# Designing a minibinder for a cyanovirin-N domain protein

A tryptophan, with its broad double ring, sits on a strand at one end of this binding site. Nearby are a helix bearing two aspartates and a patch built around a proline and a phenylalanine. The target is a cyanovirin-N domain-containing protein from Mortierellaceae, and the design facing it is an 88-residue helical minibinder.

Target sequence: MKFTSITVAATAFVATTVSAAQPFSWGCSSPVRYYGAKDLNADIMQARTNWNNERTLFNGRSISFSARYLQLTCTANSDNASSVLQSDCWGAMSWLWNTVRADVMDAKGFVPRSCWVQNGSLYTKWDSK

Starting binder sequence: NELEESFEVDEDVIEEAYKLLKAGDIEGFKKYLKENGFTDEDIDKTAKYASIELEESPDAEENVMNRIRFALAFRRAVRKDEEEKAKQ

This is the structural model for those sequences.
């Protein structure tokens, strides 16, 4: 008796499409009290200005910048040979912010010390100053 | 020392909440978290977004647990702040 394996007809994926299909994993540290004015959305949007471009971020390399309240960093994942575009860093940061912004904005006077997001190609985060 | 102020939820609470949600026991999830001091509003939000997370990701376990952990830690911080102000 022989069981026929079902072979799923492979849809051809370009490498970019496969990368876009990988889910993000994410997390944040515990909230801390933060005194003073905080516009985290403005700080996050600086990642769009700095990273929303087609420059390559080579595997194993990081880019970062300091905003008013946050330090933002993106690292190409060293376990994959693939490089990423800097715009992939912005895409991941945008996804992270959209994921957490409602909770962060609702918790008046508290911010996470850090939040991060990753997939098989990159790791990006912010840290509160 | 503000560095010692922690609003982390016990990992056992997060793990049990996750198990209840994954098993589809939404009422058990809500009851358990209510017994652990969380409000109905925060529980309902957490259940909604954690269920969506379960549908969207092959690694949904850790993302779902992170959604639960993150939401509950922020609500604990807010509740503790309200309690401290009420004592003054």
């Amino acid at each position: 008796m022989k069981f026929t394996s079902i072979t799923v007809a492979a849809t051809a994926f370009v490498a970019t499409t496969v990368s876009a299909a990988q889910p993000f994993s994410w997390g944040c540290s515990s909230p801390v009290r933060y005194y003073g004015a905080k516009d985290l959305n403005a700080d996050i949007m600086q990642a769009r200005t700095n990273w929303n471009n087609e420059r390559t971020l080579f595997n194993g390399r990081s880019i970062s910048f300091s905003a008013r309240y946050l330090q933002l960093t993106c690292t190409a994942n060293s376990d994959n040979a693939s490089s990423v575009l800097q715009s992939d860093c912005w895409g991941a940061m945008s996804w992270l912010w959209n994921t957490v912004r409602a909770d962060v904005m609702d918790a008046k006077g508290f911010v996470p010390r850090s939040c991060w997001v990753q997939n098989g190609s990159l790791y990006t985060k912010w840290d509160s100053k | 020392n503000e560095l010692e102020e922690s609003f982390e939820v016990d990992e056992d609470v997060i793990e049990e909440a996750y198990k209840l949600l994954k098993a589809g026991d939404i009422e058990g999830f809500k009851k358990y978290l209510k017994e652990n001091g969380f409000t109905d509003e925060d529980i309902d939000k957490t259940a909604k977004y954690a269920s969506i997370e379960l549908e969207e990701s092959p690694d949904a376990e850790e993302n779902v647990m992170n959604r639960i952990r993150f939401a509950l830690a922020f609500r604990r911080a807010v509740r503790k702040d309200e309690e401290e102000k009420a004592k003054q």

The binder lays its fifth helix across the site, from the target's Trp26 past Asp103 and Asp106 to Pro31 and Phe110. Every structure and binding outcome here comes from computation, with nothing measured in a lab. Each mutant is built on the best design so far, and its substitutions carry forward only if it improves on that design.

1. F7Y and A71N come together. In the binder's first helix, Phe7 rests on the target's Pro31, while Ala71 in its fifth has no steady contact. With both introduced, we see tighter predicted binding, and the pair is kept. Tyr7 reaches the target's Phe110 as well as Pro31, Asn71 grazes Asp103, and the binder's Phe70 loses touch with Trp26. Broader aromatic packing may help, but neither substitution can be credited alone.

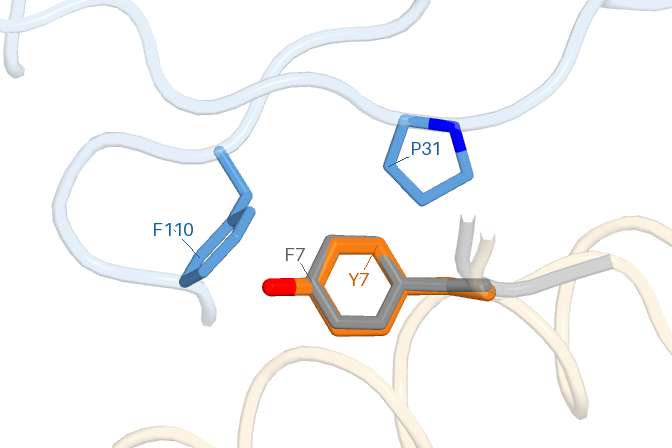
F7Y beside the target's Pro31 and Phe110, with the old side chain in gray, the new one in orange and target residues in blue. Here and below, any dashes link polar atoms that lie close in one sampled model; the text goes by what most predictions agree on, which may be fewer bonds.

2. N71Y replaces the asparagine that grazes the target's Asp103. Between this mutant and the best design so far, the prediction favors the existing design. The mutant has no reliable pose, so its contacts are unknown. A large, rigid ring may be hard to accommodate so close to the target's helix.

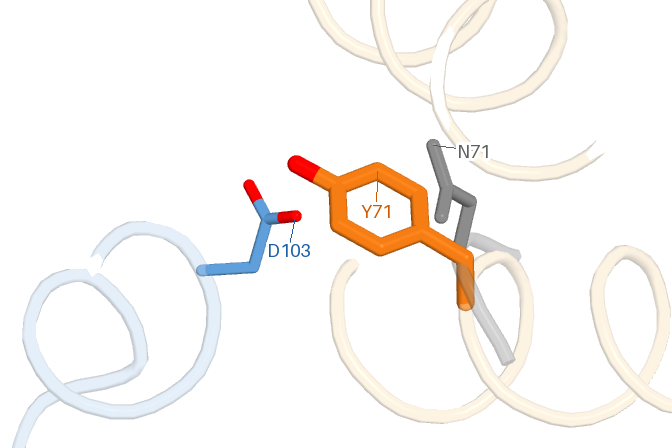
N71Y beside the target's Asp103.

3. A73S adds a hydroxyl to a fifth-helix alanine that lies against the target's Pro31. In the model, the mutant looks like a better binder, and it becomes the best design so far. Ser73 only brushes Pro31, while the binder's Phe70 regains its contact with the target's Trp26. The benefit may therefore be indirect, arising from how the helix settles.

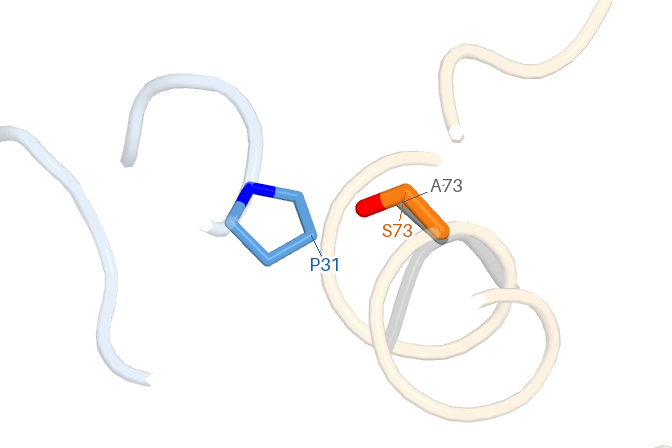
A73S next to the target's Pro31.

4. R75E and A77L alter the fifth helix, where Arg75 forms a salt bridge with the target's Asp106 and Ala77 nestles against its Pro31 and Phe110. Predicted binding strength seems far lower than for the best design so far, and no convincing complex emerges. Glutamate could repel Asp106 and leucine could crowd a tight space, but the effects cannot be separated.

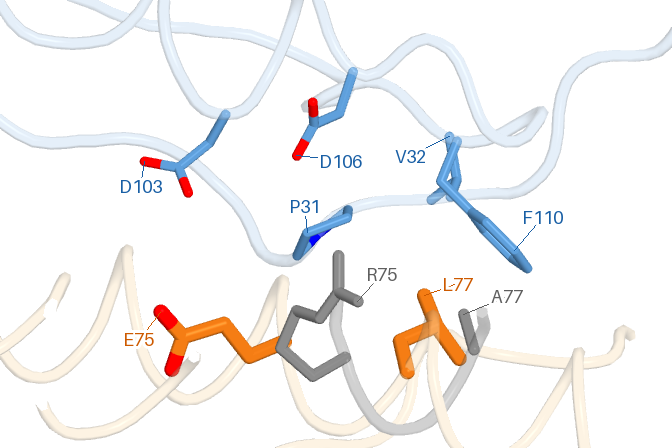
A77L and R75E with the target's Pro31, Val32, Asp103, Asp106 and Phe110.

5. R67M changes a fifth-helix arginine that leans on the target's Trp26, hydrogen-bonds to the Thr99 backbone and pairs with Asp103. By the prediction, this mutant probably binds much less strongly. The model cannot place it with confidence. Methionine is long and flexible too, but it has no charge and cannot donate those hydrogen bonds, which likely accounts for the loss.

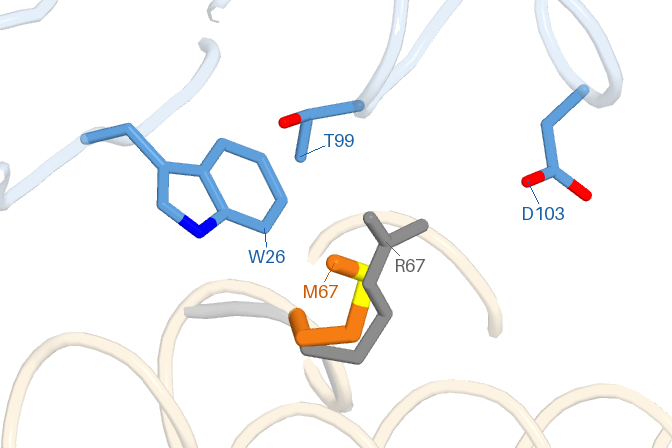
R67M laid onto the earlier design's pose, with the target's Trp26, Thr99 and Asp103.

6. N63Y puts a ring near the start of the fifth helix, where Asn63 hydrogen-bonds to the backbone of the target's Phe24 and Trp26 and touches Ser25. If we introduce it, we see much looser predicted binding. No dependable pose results. A compact amide can both donate and accept backbone hydrogen bonds, in a geometry that tyrosine is unlikely to reproduce.

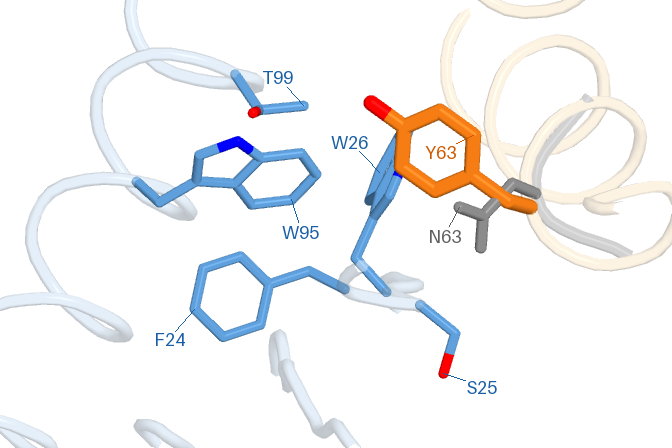
N63Y laid onto the earlier design's pose, near the target's Phe24, Ser25, Trp26, Trp95 and Thr99.

7. N63L exchanges the same backbone-binding asparagine for a nonpolar residue of similar size. Of the two designs, the best so far is the better predicted binder by a wide margin. Leu63 rests on the target's Phe24 without the hydrogen bonds, and the binder shifts. Some packing is gained elsewhere, but Tyr7 leaves the target's Phe110 and Glu53 loses its hydrogen bond to the target's Trp26. Matching asparagine's size is apparently not enough.

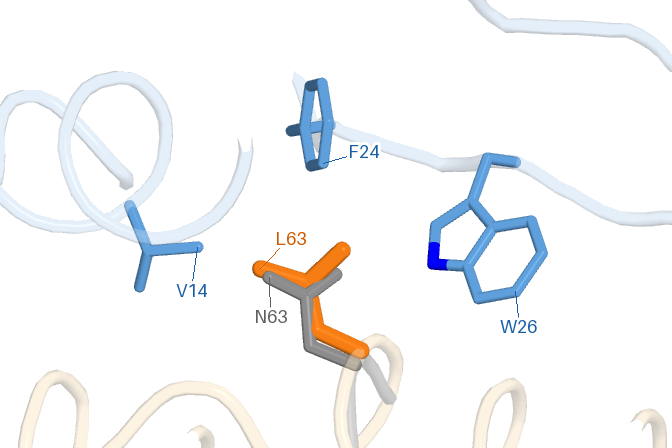
N63L with the old binder laid onto the new pose, near the target's Val14, Phe24 and Trp26.

8. K45I moves to the fourth helix, where Lys45 forms salt bridges with the target's Asp103 and Asp106. The modelled mutant looks like a worse binder than the best design so far. Ile45 scarcely reaches Asp103, although the binder's Asn71 gains a hydrogen bond to it. That neutral bond seems a poor substitute for a positive charge beside two carboxylates.

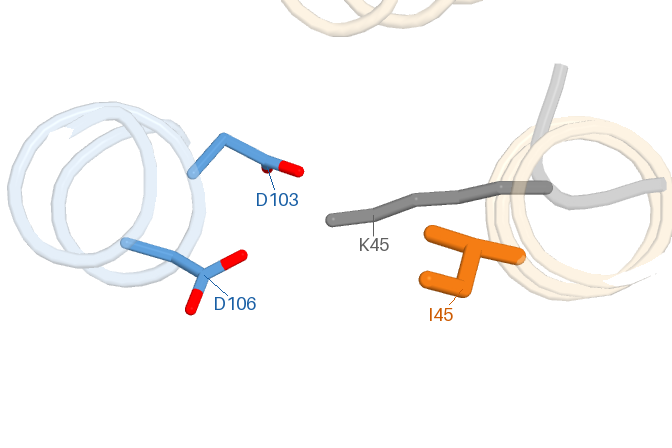
K45I facing the target's Asp103 and Asp106.

9. N63W and S73V replace the asparagine bonded to the target's Phe24 and Trp26 backbone and the serine that brushes its Pro31. Computed binding strength seems far below that of the best design so far, and the pose is uncertain. Losing the amide is a plausible cause, given the other substitutions at position 63, though valine may contribute.

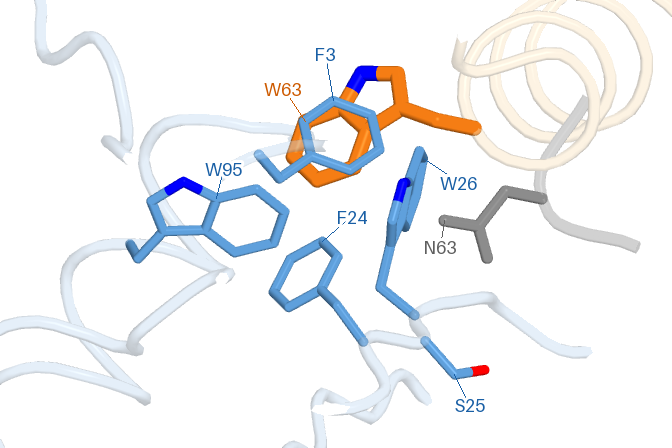
N63W among the target's Phe3, Phe24, Ser25, Trp26 and Trp95.

10. A77R puts a long, charged side chain where alanine meets the target's Pro31 and Phe110. The model suggests that this mutant binds much less strongly. Arg77 still touches both residues, but the pose moves: the binder's Tyr7 loses them, and Asn63 loses its bond to the target's Trp26 backbone. A small residue here probably lets the helix sit close.

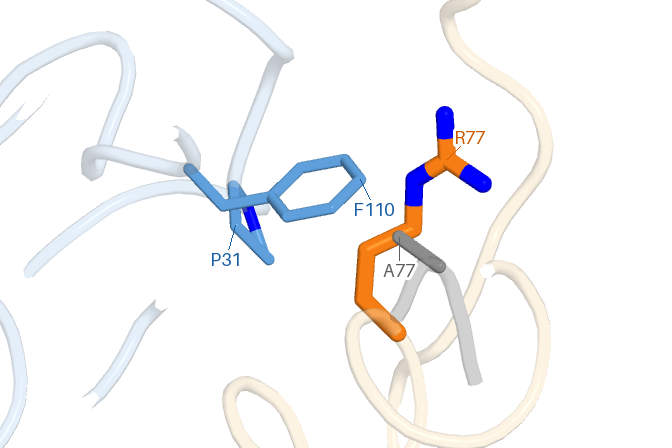
A77R against the target's Pro31 and Phe110.

11. F70M and F74W change the middle of the fifth helix. Phe70 contacts the target's Trp26, Cys28, Val100 and Asp103, and Phe74 contacts its Pro31, Ala107, Phe110, Val111 and Pro112. With both substitutions in place, we see much looser computed binding. The new residues keep those partners and Trp74 adds the target's Val104, while the binder's Ala77 comes off Pro31. Such similar contacts hardly explain the drop, and either substitution could be responsible.

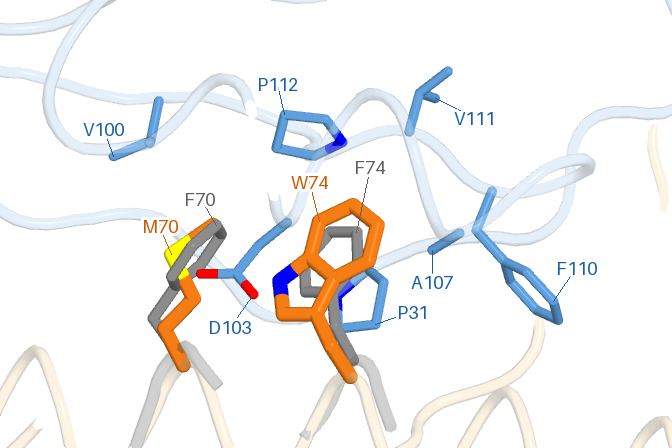
F74W and F70M with the target's Pro31, Val100, Asp103, Ala107, Phe110, Val111 and Pro112.

12. R67A and R75V remove the arginine that engages the target's Trp26, Thr99 and Asp103, and the one paired with its Asp106. Of the mutant and the best design so far, the latter is by far the better predicted binder. No trustworthy pose is found. This fits a need for positive charge opposite the aspartates, without showing how much each arginine matters.

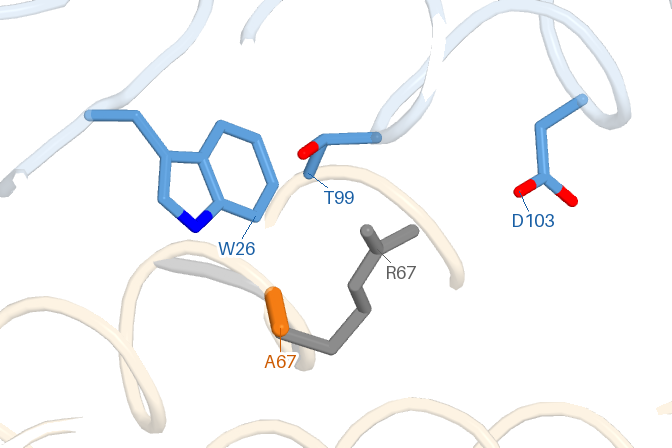
R67A laid onto the earlier design's pose, with the target's Trp26, Thr99 and Asp103.

13. E53D and D81N act at opposite ends of the site. Glu53, in the fourth helix, touches and hydrogen-bonds to the target's Trp26, while Asp81, in the fifth, forms a salt bridge with its Arg33 and lies against Phe110. The mutant looks like a far worse binder in the prediction, and its placement is unresolved. Shorter reach at position 53, lost charge at 81, or both could be the cause.

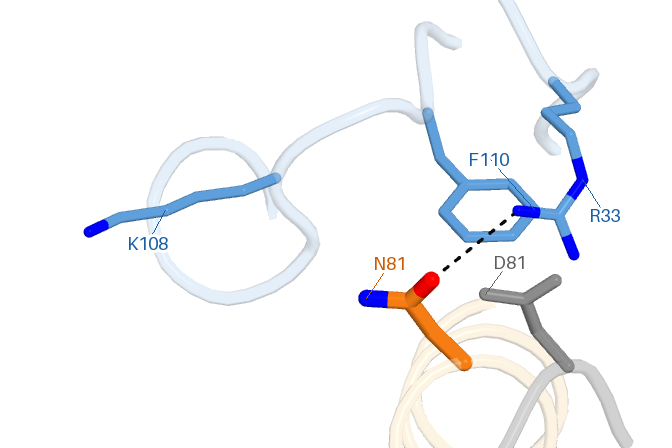
D81N near the target's Arg33, Lys108 and Phe110.

14. F70W enlarges the ring seated among the target's Trp26, Cys28, Val100 and Asp103. Modelled binding strength seems far lower than for the best design so far. Trp70 keeps these neighbors and adds the target's Val104 and Pro112, so the contacts alone do not explain the result. A bigger ring may touch more while fitting less comfortably.

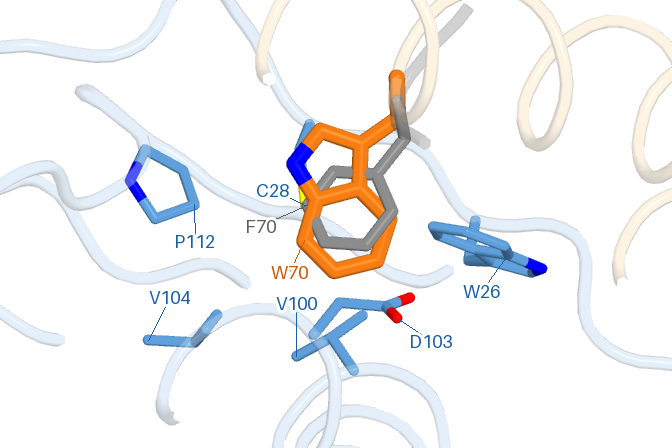
F70W among the target's Trp26, Cys28, Val100, Asp103, Val104 and Pro112.

15. N71L returns to the asparagine in glancing contact with the target's Asp103. This mutant is expected to bind about as strongly as the best design so far, so Asn71 stays. Leu71 sits more fully against Asp103. The position seems to tolerate a medium-sized side chain, polar or not, better than it does tyrosine.

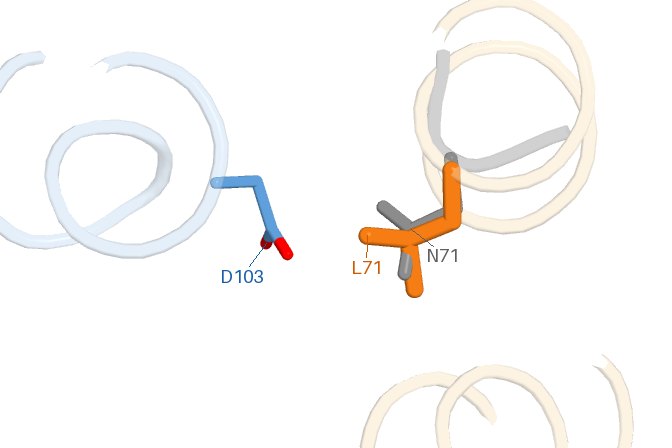
N71L beside the target's Asp103.

16. Y7D swaps the ring lying on the target's Pro31 and Phe110 for a short acid. If we introduce it, we see looser predicted binding. Asp7 makes no lasting contact and the binder shifts, with its Glu82 gaining a salt bridge to the target's Lys108. That gain apparently fails to repay the lost hydrophobic packing.

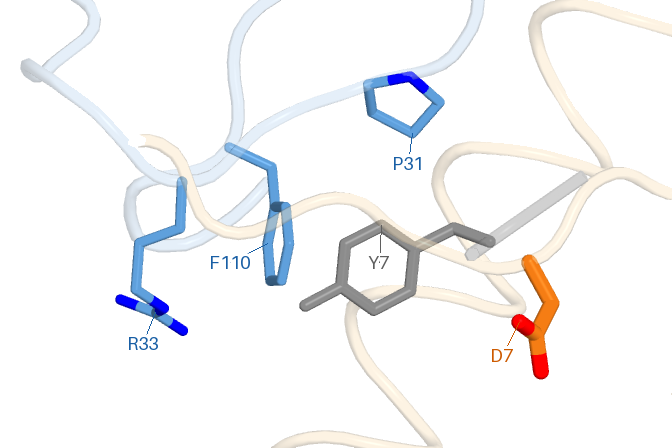
Y7D with the target's Pro31, Arg33 and Phe110.

17. F74E and D81E place two glutamates on the fifth helix. Phe74 sits among the target's Pro31, Ala107 and Phe110 through Pro112, while Asp81 meets its Arg33 and Phe110. Between the mutant and the best design so far, the prediction strongly prefers the existing design. The mutant finds no credible pose. Burying a charge in a hydrophobic patch is the likelier problem, although lengthening the acid at 81 is not tested alone.

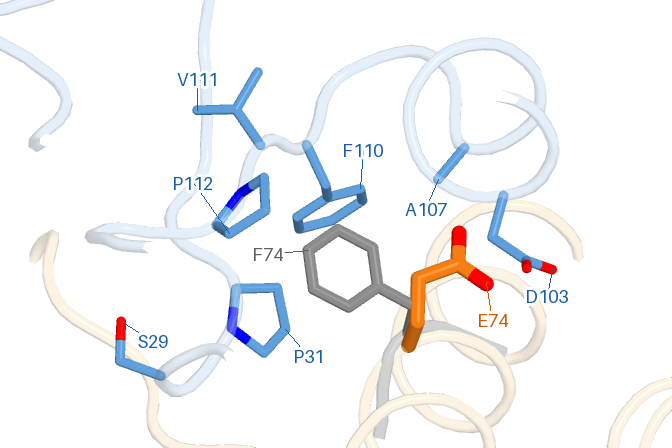
F74E laid onto the earlier design's pose, with target residues including Pro31, Ala107, Phe110, Val111 and Pro112.

18. N63D turns the amide bonded to the target's Phe24 and Trp26 backbone into a carboxylate of nearly the same shape. In the model, it looks like a much worse binder than the best design so far. Asp63 only skims the target's Phe24, Ser25 and Trp26. The binder's Asn66 also leaves the target's Gly27, while Asn71 gains a bond to its Asp103. Aspartate's side chain cannot donate a hydrogen bond, which again suggests that the amide itself matters.

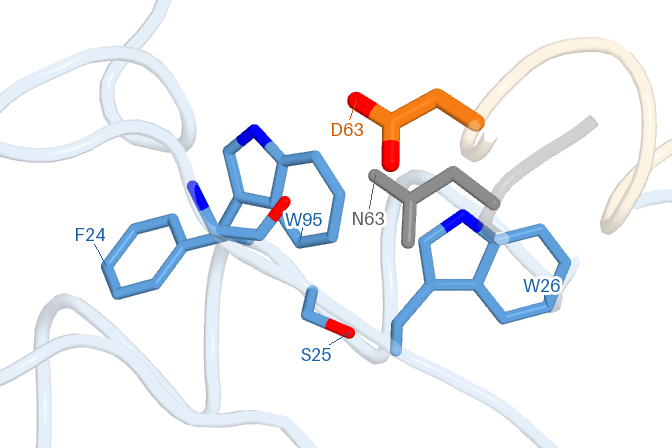
N63D near the target's Phe24, Ser25, Trp26 and Trp95.

19. Y49R replaces a fourth-helix tyrosine in faint contact with the target's Ala102 and Asp103. By the prediction, this mutant probably binds much more strongly, and the substitution is kept. Arg49 forms a salt bridge with Asp103, joining the binder's Lys45 and Arg67, although Glu53 loses its hydrogen bond to the target's Trp26. Turning a marginal contact into a charge pair likely outweighs that loss.

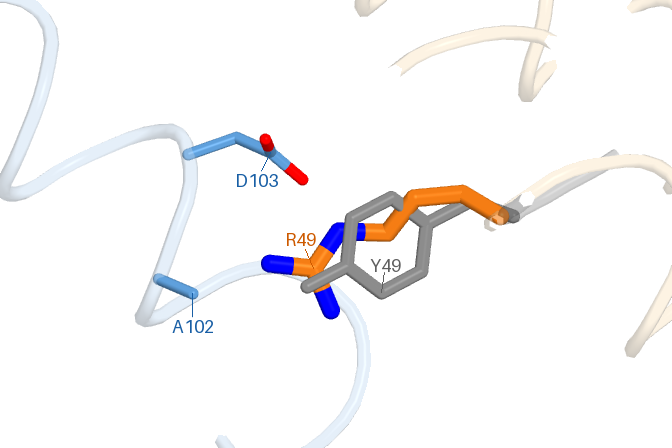
Y49R facing the target's Ala102 and Asp103.

The best design overall is mutant 19, which carries F7Y, Y49R, A71N and A73S. It is predicted to bind far better than the starting design, and its interface is modelled with confidence.

Final binder sequence: NELEESYEVDEDVIEEAYKLLKAGDIEGFKKYLKENGFTDEDIDKTAKRASIELEESPDAEENVMNRIRFNLSFRRAVRKDEEEKAKQ

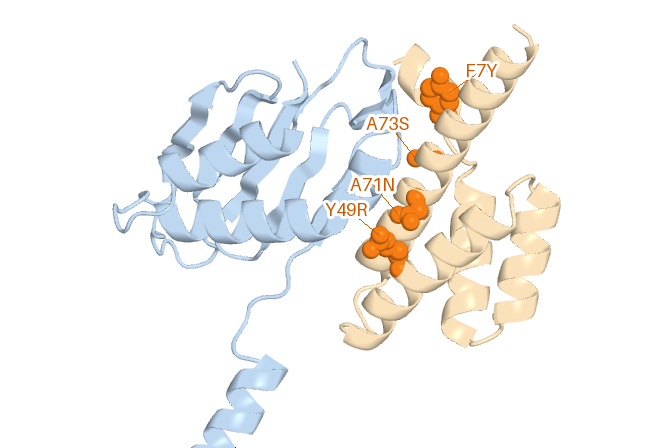
The final complex, with the target in pale blue, the binder in pale orange and the side chains that differ from the start as orange spheres.

Against this target, the predictions favor positive charge facing Asp103 and Asp106, supplied by the binder's Lys45, Arg49, Arg67 and Arg75. They also favor asparagine at binder position 63, bonded to the backbone of the target's Phe24 and Trp26. Every mutant lacking that amide fares far worse.

On the hydrophobic surface, the models favor phenylalanines at binder positions 70 and 74, with an aromatic ring at 7 and a small alanine at 77 against the target's Pro31 and Phe110. Serine suits position 73, and either asparagine or leucine serves at 71. The binder's Glu53 and Asp81, the latter paired with the target's Arg33, are safest retained, although the evidence for them, as for Phe74 and Arg75, comes only from double mutants.

The predictions argue against removing positive charge near the target's aspartates, putting acids on its hydrophobic patch, and enlarging side chains that already fit closely, even when the larger residue touches more of the target.